A minibinder against the sulfur relay protein TusD

The surface this binder covers has two parts: a patch of helix ends, loops and strand edges on the folded body of the target, and a hydrophobic helical stretch near its N-terminus. The target is TusD, a DsrE-family component of the bacterial TusBCD sulfurtransferase complex, and the binder has 80 residues in three helices. All structures and binding effects here are model predictions, and experiments might show something different.

Target: MHFISRILLAAAIFLGGLNAGFAANTDPLFINMTTSDAHRSTMAIGFGKSQFERGHQLTIFLNDKGVLIASAANKAQFTNQQNMLSELVKKGAVVFVCPTCIKHYGIKESDLLPGLKVSNPDLTGNALFQENTKTLSW

Starting binder: SAMRRENRAQLQRVFDFQLERLQKKLPPPIFREIKAELERERDKLFAQFDAGPASMALFFKTQRALYQMVRAALEAAQQQ

Computed backbone of the complex, before any changes:
Amino acid sequence: MHFISRILLAAAIFLGGLNAGFAANTDPLFINMTTSDAHRSTMAIGFGKSQFERGHQLTIFLNDKGVLIASAANKAQFTNQQNMLSELVKKGAVVFVCPTCIKHYGIKESDLLPGLKVSNPDLTGNALFQENTKTLSW
Amino acid sequence: SAMRRENRAQLQRVFDFQLERLQKKLPPPIFREIKAELERERDKLFAQFDAGPASMALFFKTQRALYQMVRAALEAAQQQ
């Protein structure tokens, strides 16, 4: 690439960062995951990973029975899902855990996987109601 | 604050991963120039984040901006 594009490249990066209409589609994906079924939960997390790797901002909300995956005590049952979630968090994805749900299932916050965030309405709302957010439930 | 530090680290991880993706898609000389520009723009975003409130709203806004600037850089490079 010759030096003529440096000014155009800097302008594209700056304008893209300002969300100024030159922007690529990076619409956020919010996954509400309500299942601990091994195949369905693997597919839900895997779909999120695929879109995250395409450049979409990813939030996974572990809700209802999905919170069972978040407990380190359940590692033997959910090794694959936990490894996938841990990898995503290390790469900057956000994973929320429903606090009412962990209380219901007898999971302590101290038993949650590292890097998961205990949610509240403000945390999930700030993720969910970003402009052009796409939502899926599993 | 601990929340600001944790969120700042997460923003860095997002940026680093997005650069890794770009590196796999671009020739090395082009990638080096794009990386330098992205790092300059990242520093501006991080300065704004560091000066702003310790909130998840600012975190998600800043994170979105990082994704958008990396995507724009890739598109600009692929058009030339």
């Amino acid at each position: 690439m010759h030096f003529i594009s440096r000014i155009l490249l800097a302008a594209a990066i700056f304008l893209g960062g300002l969300n100024a209409g030159f922007a690529a589609n990076t619409d956020p994906l919010f996954i509400n995951m309500t299942t601990s079924d091994a195949h369905r939960s693997t597919m839900a997390i895997g779909f999120g990973k695929s879109q995250f790797e395409r450049g979409h901002q990813l939030t996974i909300f572990l809700n209802d029975k999905g919170v069972l995956i978040a407990s380190a005590a359940n590692k033997a049952q959910f090794t694959n899902q936990q490894n996938m979630l841990s990898e995503l968090v290390k790469k900057g994805a956000v994973v929320f855990v429903c606090p009412t749900c962990i209380k219901h299932y007898g999971i302590k916050e101290s038993d949650l996987l590292p890097g998961l965030k205990v949610s509240n309405p403000d945390l999930t709302g700030n993720a969910l109601f970003q402009e052009n957010t796409k939502t899926l439930s599993w | 604050s601990a929340m600001r530090r944790e969120n700042r680290a997460q923003l860095q991880r997002v940026f680093d991963f997005q650069l890794e993706r770009l590196q796999k898609k671009l020739p090395p000389p082009i990638f080096r120039e794009i990386k330098a520009e992205l790092e300059r723009e990242r520093d501006k975003l991080f300065a704004q984040f560091d000066a702003g409130p310790a909130s998840m709203a600012l975190f998600f806004k800043t994170q979105r901006a990082l994704y958008q600037m990396v995507r724009a850089a890739l598109e600009a490079a692929q058009q030339q």

At the outset, binder helix 1 runs past target F52, E53 and the K90 to A93 segment. Helix 2 lies against target L9 and I13. Helix 3 stretches from target V94 and F96, across Q57, to the loop around T26.

The first step is E6D, and the way I read the prediction, it is a non-event for binding. The binder's glutamate forms a salt bridge with target K117, which the shorter aspartate does not keep. Binder E37 pairs with target R6 in this model, so either the bridge is worth little or its loss is offset. The starting design stays.

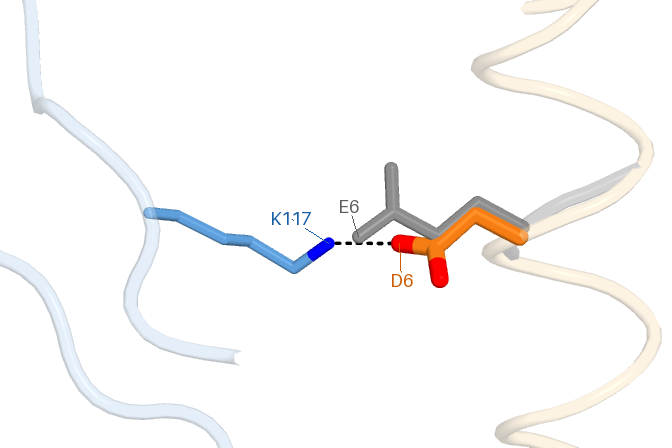
E6D beside target K117, with the old side chain in gray, the new one in orange and target residues in blue. Dashes in these pictures mark polar contacts in a single prediction; only those that persist from model to model count as bonds in the text.

Variant I30M comes out as affinity-preserving in the model. The isoleucine in helix 2 has no stable partner, and methionine only grazes target H2, apparently too little to matter. It is not kept.

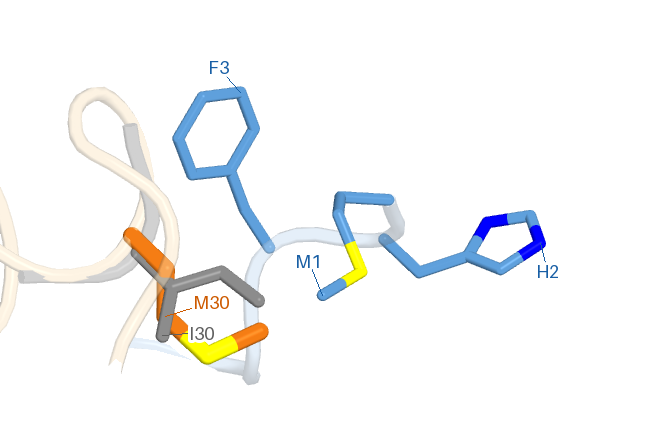
I30M with target M1, H2 and F3.

With E75Y, predicted binding is on par with the best design so far. Neither side chain at this helix 3 position holds a contact with the target, so the ring has nothing evident to contribute, and it is dropped.

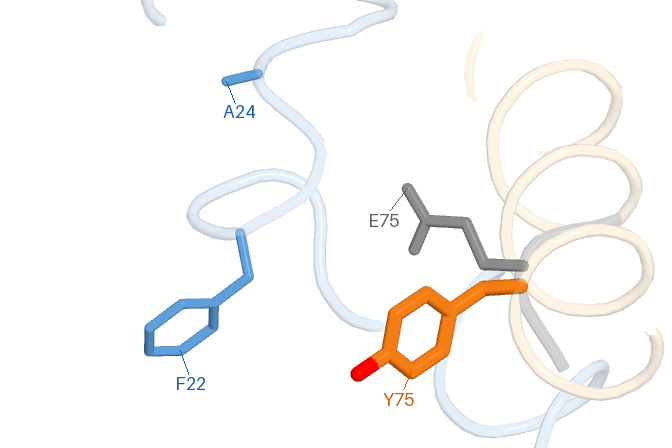
E75Y with target F22 and A24.

Next is L38V/F60L, and its computed consequence for the complex is no real difference. In helix 2, valine largely withdraws from target I13. In helix 3, leucine keeps the backbone hydrogen bond to target Q57 and the packing against N126, A127 and Q130, but gives up V94 and F96. Binder M56 now reaches target F96, which may compensate. Neither mutation is retained.

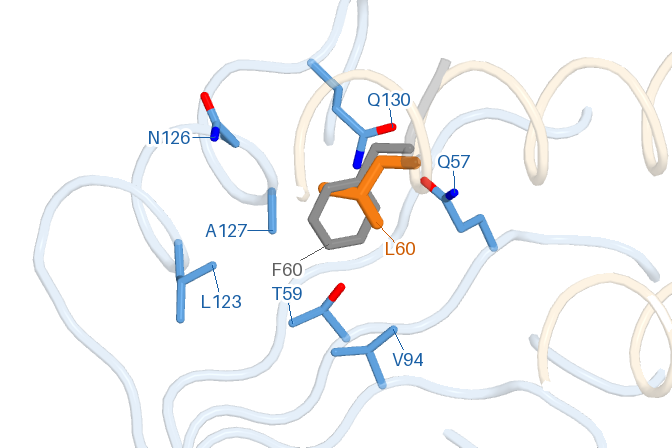
F60L with target Q57, V94, N126, A127 and Q130.

The E41F variant is expected to keep the affinity of the best design so far. The glutamate already rests on target I13 and F14, and phenylalanine adds A10. A ring suits such a greasy surface chemically, yet the extra contact brings no clear advantage, and E41 stays.

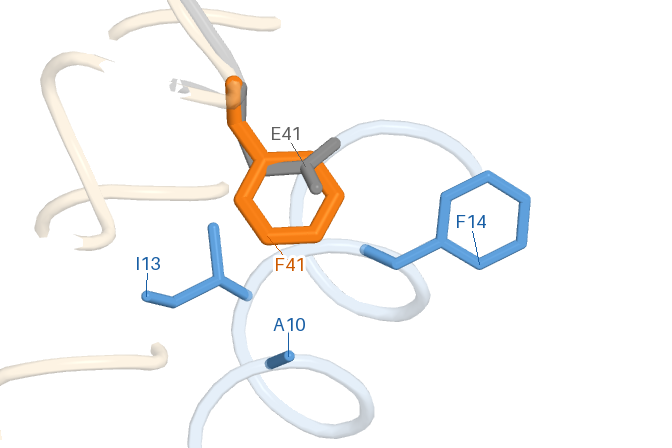
E41F with target A10, I13 and F14.

As I read the model, A72L also leaves binding where it is. The helix 3 alanine brushes target A12 and G16, whereas leucine brushes L15. One marginal contact replaces another, and the mutation is set aside.

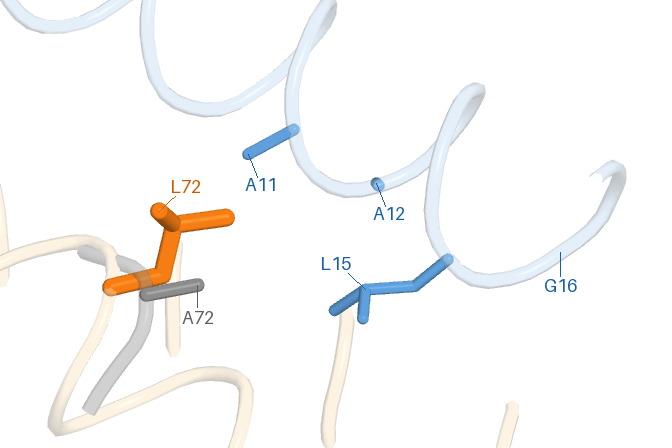
A72L with target A12, L15 and G16.

Variant A72E is predicted to preserve affinity as well. Glutamate finds no lasting partner, and binder L38, E41 and M69 all come away from target I13. That this costs so little suggests the packing on I13 is not decisive. Alanine remains.

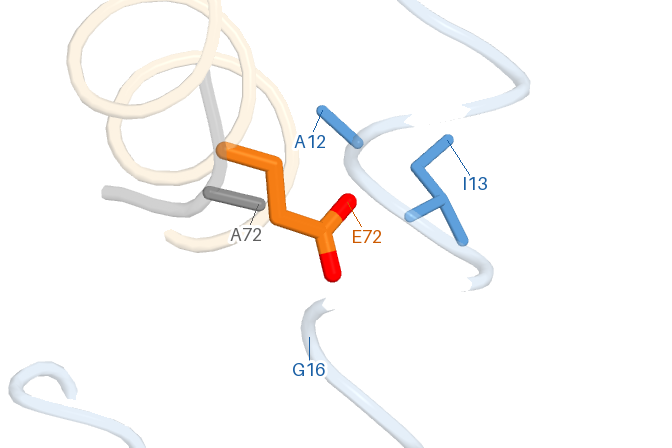
A72E with target A12, I13 and G16.

For F17Y, modelled binding is level with the best design so far. Both rings sit in helix 1 against target F52 and K91, and the added hydroxyl picks up no hydrogen bond here. The design keeps F17.

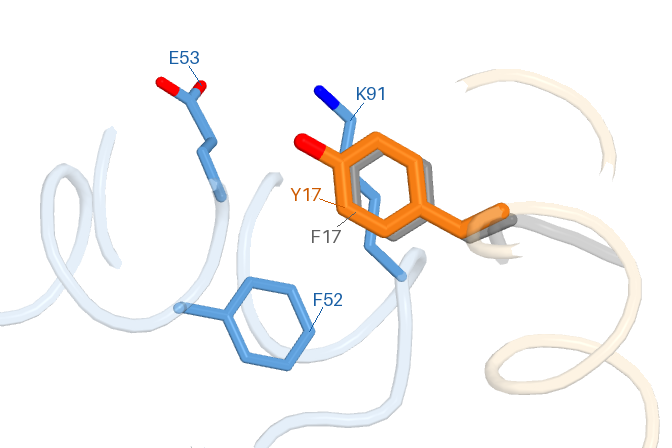
F17Y with target F52, E53 and K91.

Then comes V14A, and the predicted consequence is a gain. Valine in helix 1 presses on target G92, while alanine only skims K91 and G92. Nearby, binder M56 gains contact with target V94, and binder Q10 loses its hydrogen bond to the G92 backbone. These contacts do not readily explain the gain. My guess is that a beta-branched residue sits awkwardly here, in a helix close to the target's backbone. V14A is carried forward.

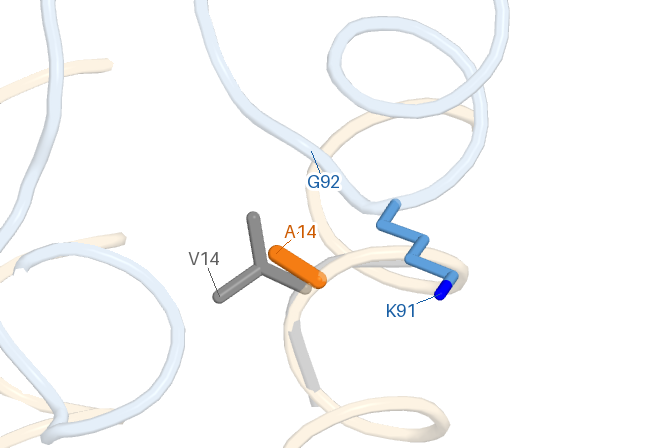
V14A with target K91 and G92.

The Q18R variant is expected to gain affinity for the target. One helical turn further on, glutamine hardly reaches target F52 and G55. Arginine lies against both and hydrogen-bonds to the backbone of F52 and H56. Its length and its guanidinium donors probably suit the carbonyls exposed where this target helix ends. The best design so far becomes V14A/Q18R.

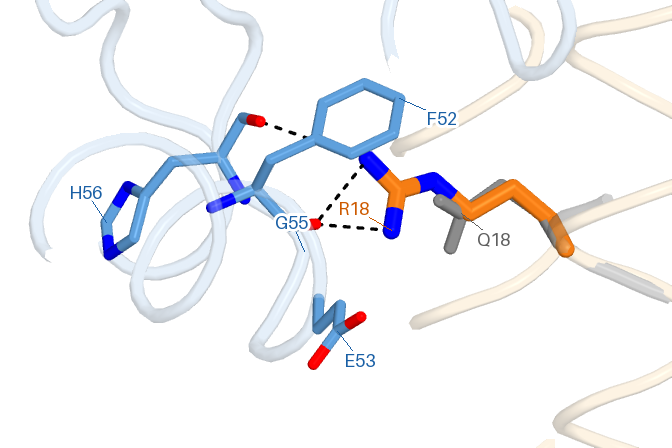
Q18R with target F52, E53, G55 and H56.

To my eye, the prediction for Q10F/I30F is a draw. F10 keeps the contact with target G92 and trades a hydrogen bond to the A93 backbone for packing on V94, while F30 finds no steady partner. Binder N7 and M56 also lose touch with target K117. The gains and losses may cancel, and neither mutation is kept.

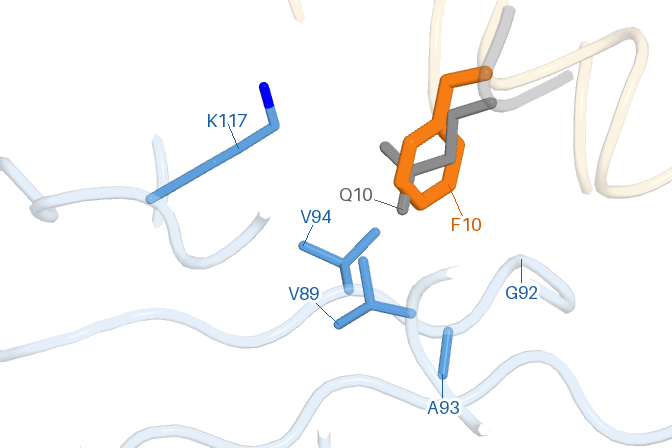
Q10F with target G92, A93, V94 and K117.

Variant R13D/R64Y is computed to lower affinity sharply. In helix 1, R13 lies along target K90 and hydrogen-bonds to its backbone, whereas aspartate is short, cannot donate that bond and scarcely meets K90 or K91. In helix 3, R64 makes a salt bridge with target D27 and a hydrogen bond to the E131 backbone. Tyrosine loses both, although it keeps P28, adds T26 and bonds to N19. Either lost arginine could account for the damage, and this step cannot separate them. Both arginines stay.

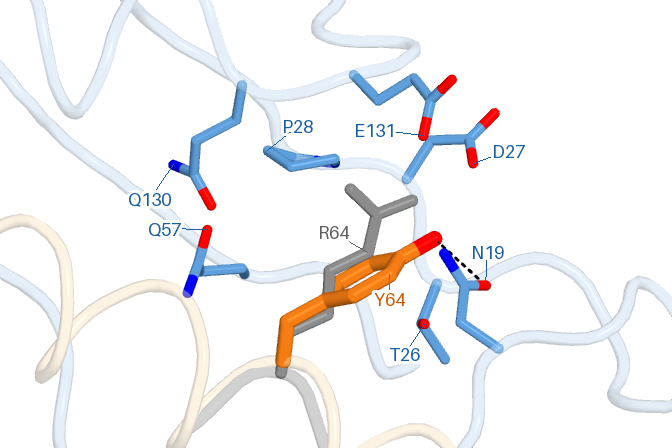
R64Y with target N19, T26, D27, P28 and E131.

With F60W, predicted binding is weaker than that of the best design so far. Tryptophan meets the same target residues as phenylalanine, V94, F96, N126, A127 and Q130, and keeps the backbone bond to Q57, so the contacts do not explain the loss. Since the smaller leucine is tolerated alongside L38V, I suspect the indole is too bulky for this site. F60 is retained.

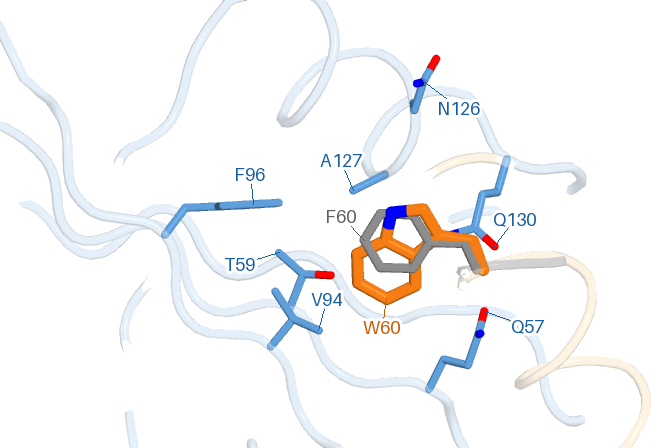
F60W with target Q57, V94, F96, N126, A127 and Q130.

For F17Q, the modelled consequence is a large loss. Glutamine still touches target K91 but lets go of F52. Binder R18 also loses its packing on target F52 and its bond to the H56 backbone. Given that tyrosine is tolerated, the aromatic ring seems to be what counts, both covering F52 and supporting the neighbouring arginine. The mutation is discarded.

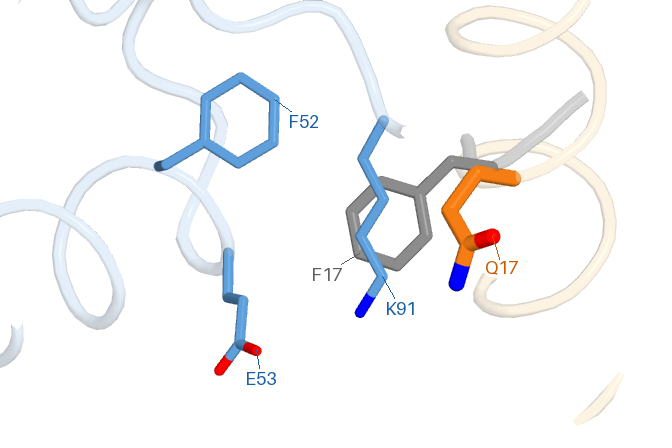
F17Q with target F52, E53 and K91.

The E37L variant is expected to hold its affinity. In the best design so far, this helix 2 glutamate has no stable target contact, and leucine settles against target L9, A10 and I13. As with E41F, more hydrophobic contact on this stretch earns no clear benefit, and it is not adopted.

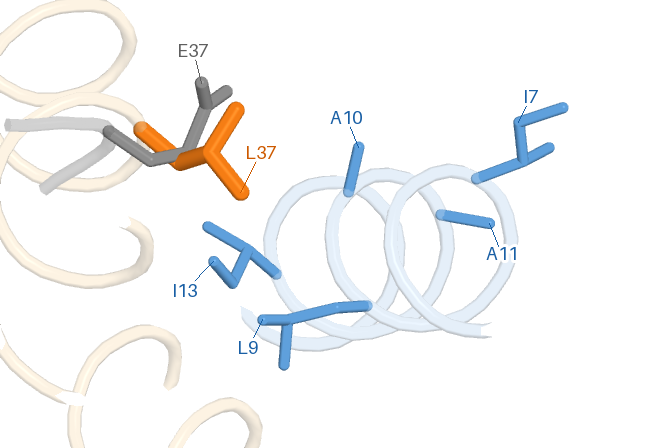
E37L with target L9, A10 and I13.

I read E37D as another predicted non-event. Where glutamate has no steady partner, aspartate hydrogen-bonds to the backbone of target S5. With such different side chains faring alike, the position looks permissive, perhaps because the target's N-terminal stretch can shift. E37 stays.

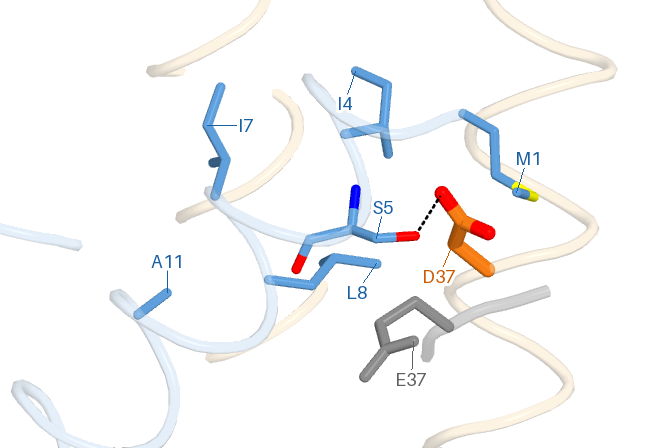
E37D with target I4, S5, I7 and L8.

Variant Q10E preserves affinity in the calculation. Glutamine rests on target G92 and bonds to the A93 backbone. Glutamate instead forms a salt bridge with target K117, which loses its hydrogen bond from binder N7. This looks like an even exchange of polar contacts, and Q10 remains.

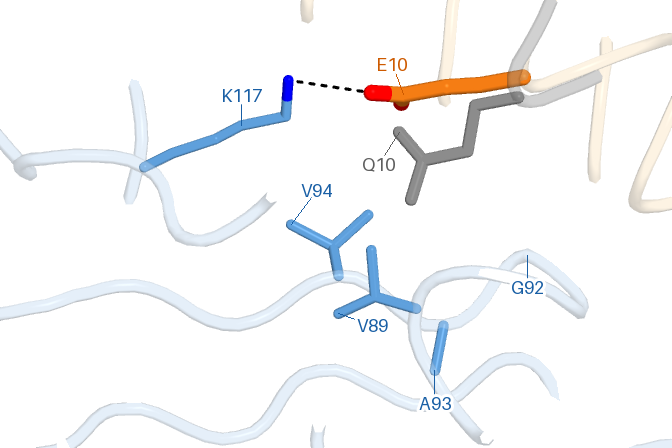
Q10E with target G92, A93 and K117.

With A14F/F17Y, modelled binding is stronger than that of the best design so far. Where alanine has only glancing contacts, the binder's F14 packs against target F52, K91 and G92. Y17 keeps K91 but moves from F52 to E53, to which it hydrogen-bonds. Binder R21 gains a salt bridge with target E53, and binder R18 bonds to the E53 backbone while losing its packing on F52 and G55 and its bond to H56.

F17Y alone was neutral, which makes F14 the tempting explanation, but that was in a different background and the rings may work together. The result also suggests that valine's drawback at position 14 was its shape, since a larger residue fits. Both mutations are carried forward.

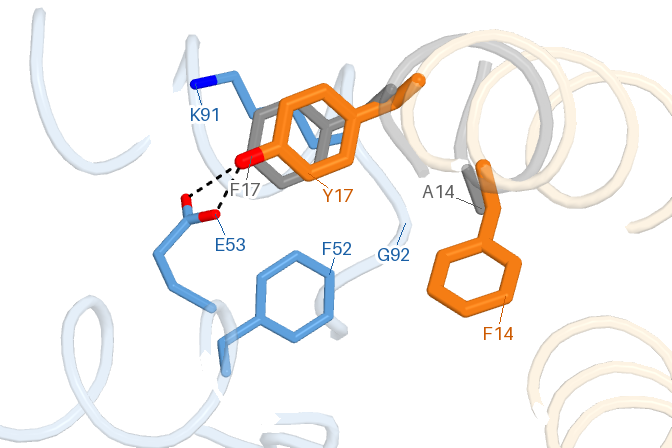
A14F/F17Y with target F52, E53, K91 and G92.

The Y67L variant is predicted to gain affinity. The helix 3 tyrosine lies on target T26 and G55 and bonds to the R54 backbone. Leucine forfeits that bond, keeps both packing partners and adds H56. Around it, binder Q63 packs on target Q57, binder R64 bonds to target T26, and binder Y17 returns to target F52 while losing its bond to E53. I infer that the more compact side chain lets its neighbours seat better. Y67L is kept.

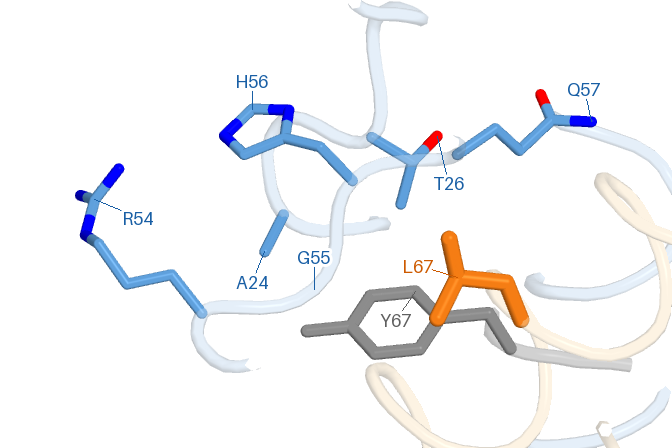
Y67L with target T26, R54, G55 and H56.

The best design overall is therefore V14F/F17Y/Q18R/Y67L relative to the start. It is predicted to bind far better than the starting design, and its modelled interface is a confident one.

Final binder: SAMRRENRAQLQRFFDYRLERLQKKLPPPIFREIKAELERERDKLFAQFDAGPASMALFFKTQRALLQMVRAALEAAQQQ

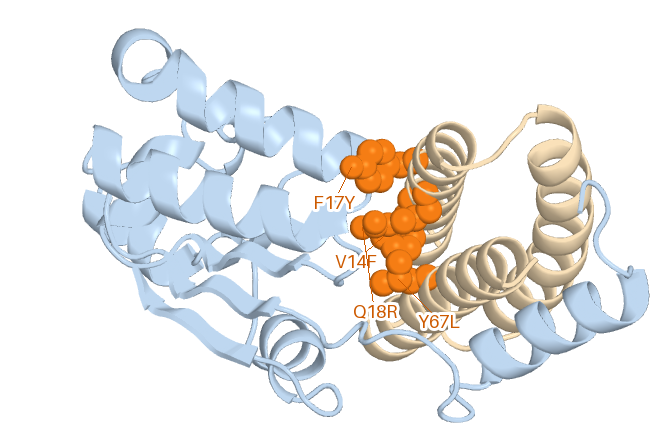
The whole final complex, with the target in pale blue, the binder in pale orange and the side chains that differ from the start as orange spheres.

What the predictions favor, above all, is a close fit around target F52, G55 and G92. Binder position 17 needs an aromatic ring, with glutamine very costly. Position 14 does better with alanine than valine, and better again with phenylalanine when paired with Y17. At 18 the predictions favor arginine, which reaches the target's backbone near F52, and at 67 they prefer leucine to tyrosine against target T26, G55 and H56.

Binder position 60 suits a medium-sized hydrophobic side chain such as phenylalanine, and tryptophan is best avoided. Binder R13 and R64, facing target K90 and D27, are worth keeping, since replacing them together brings a large predicted loss. The mutations tried at binder positions 6, 10, 30, 37, 38, 41, 72 and 75 make little difference, and extra hydrophobic contact with the target's N-terminal helix brings no clear predicted gain.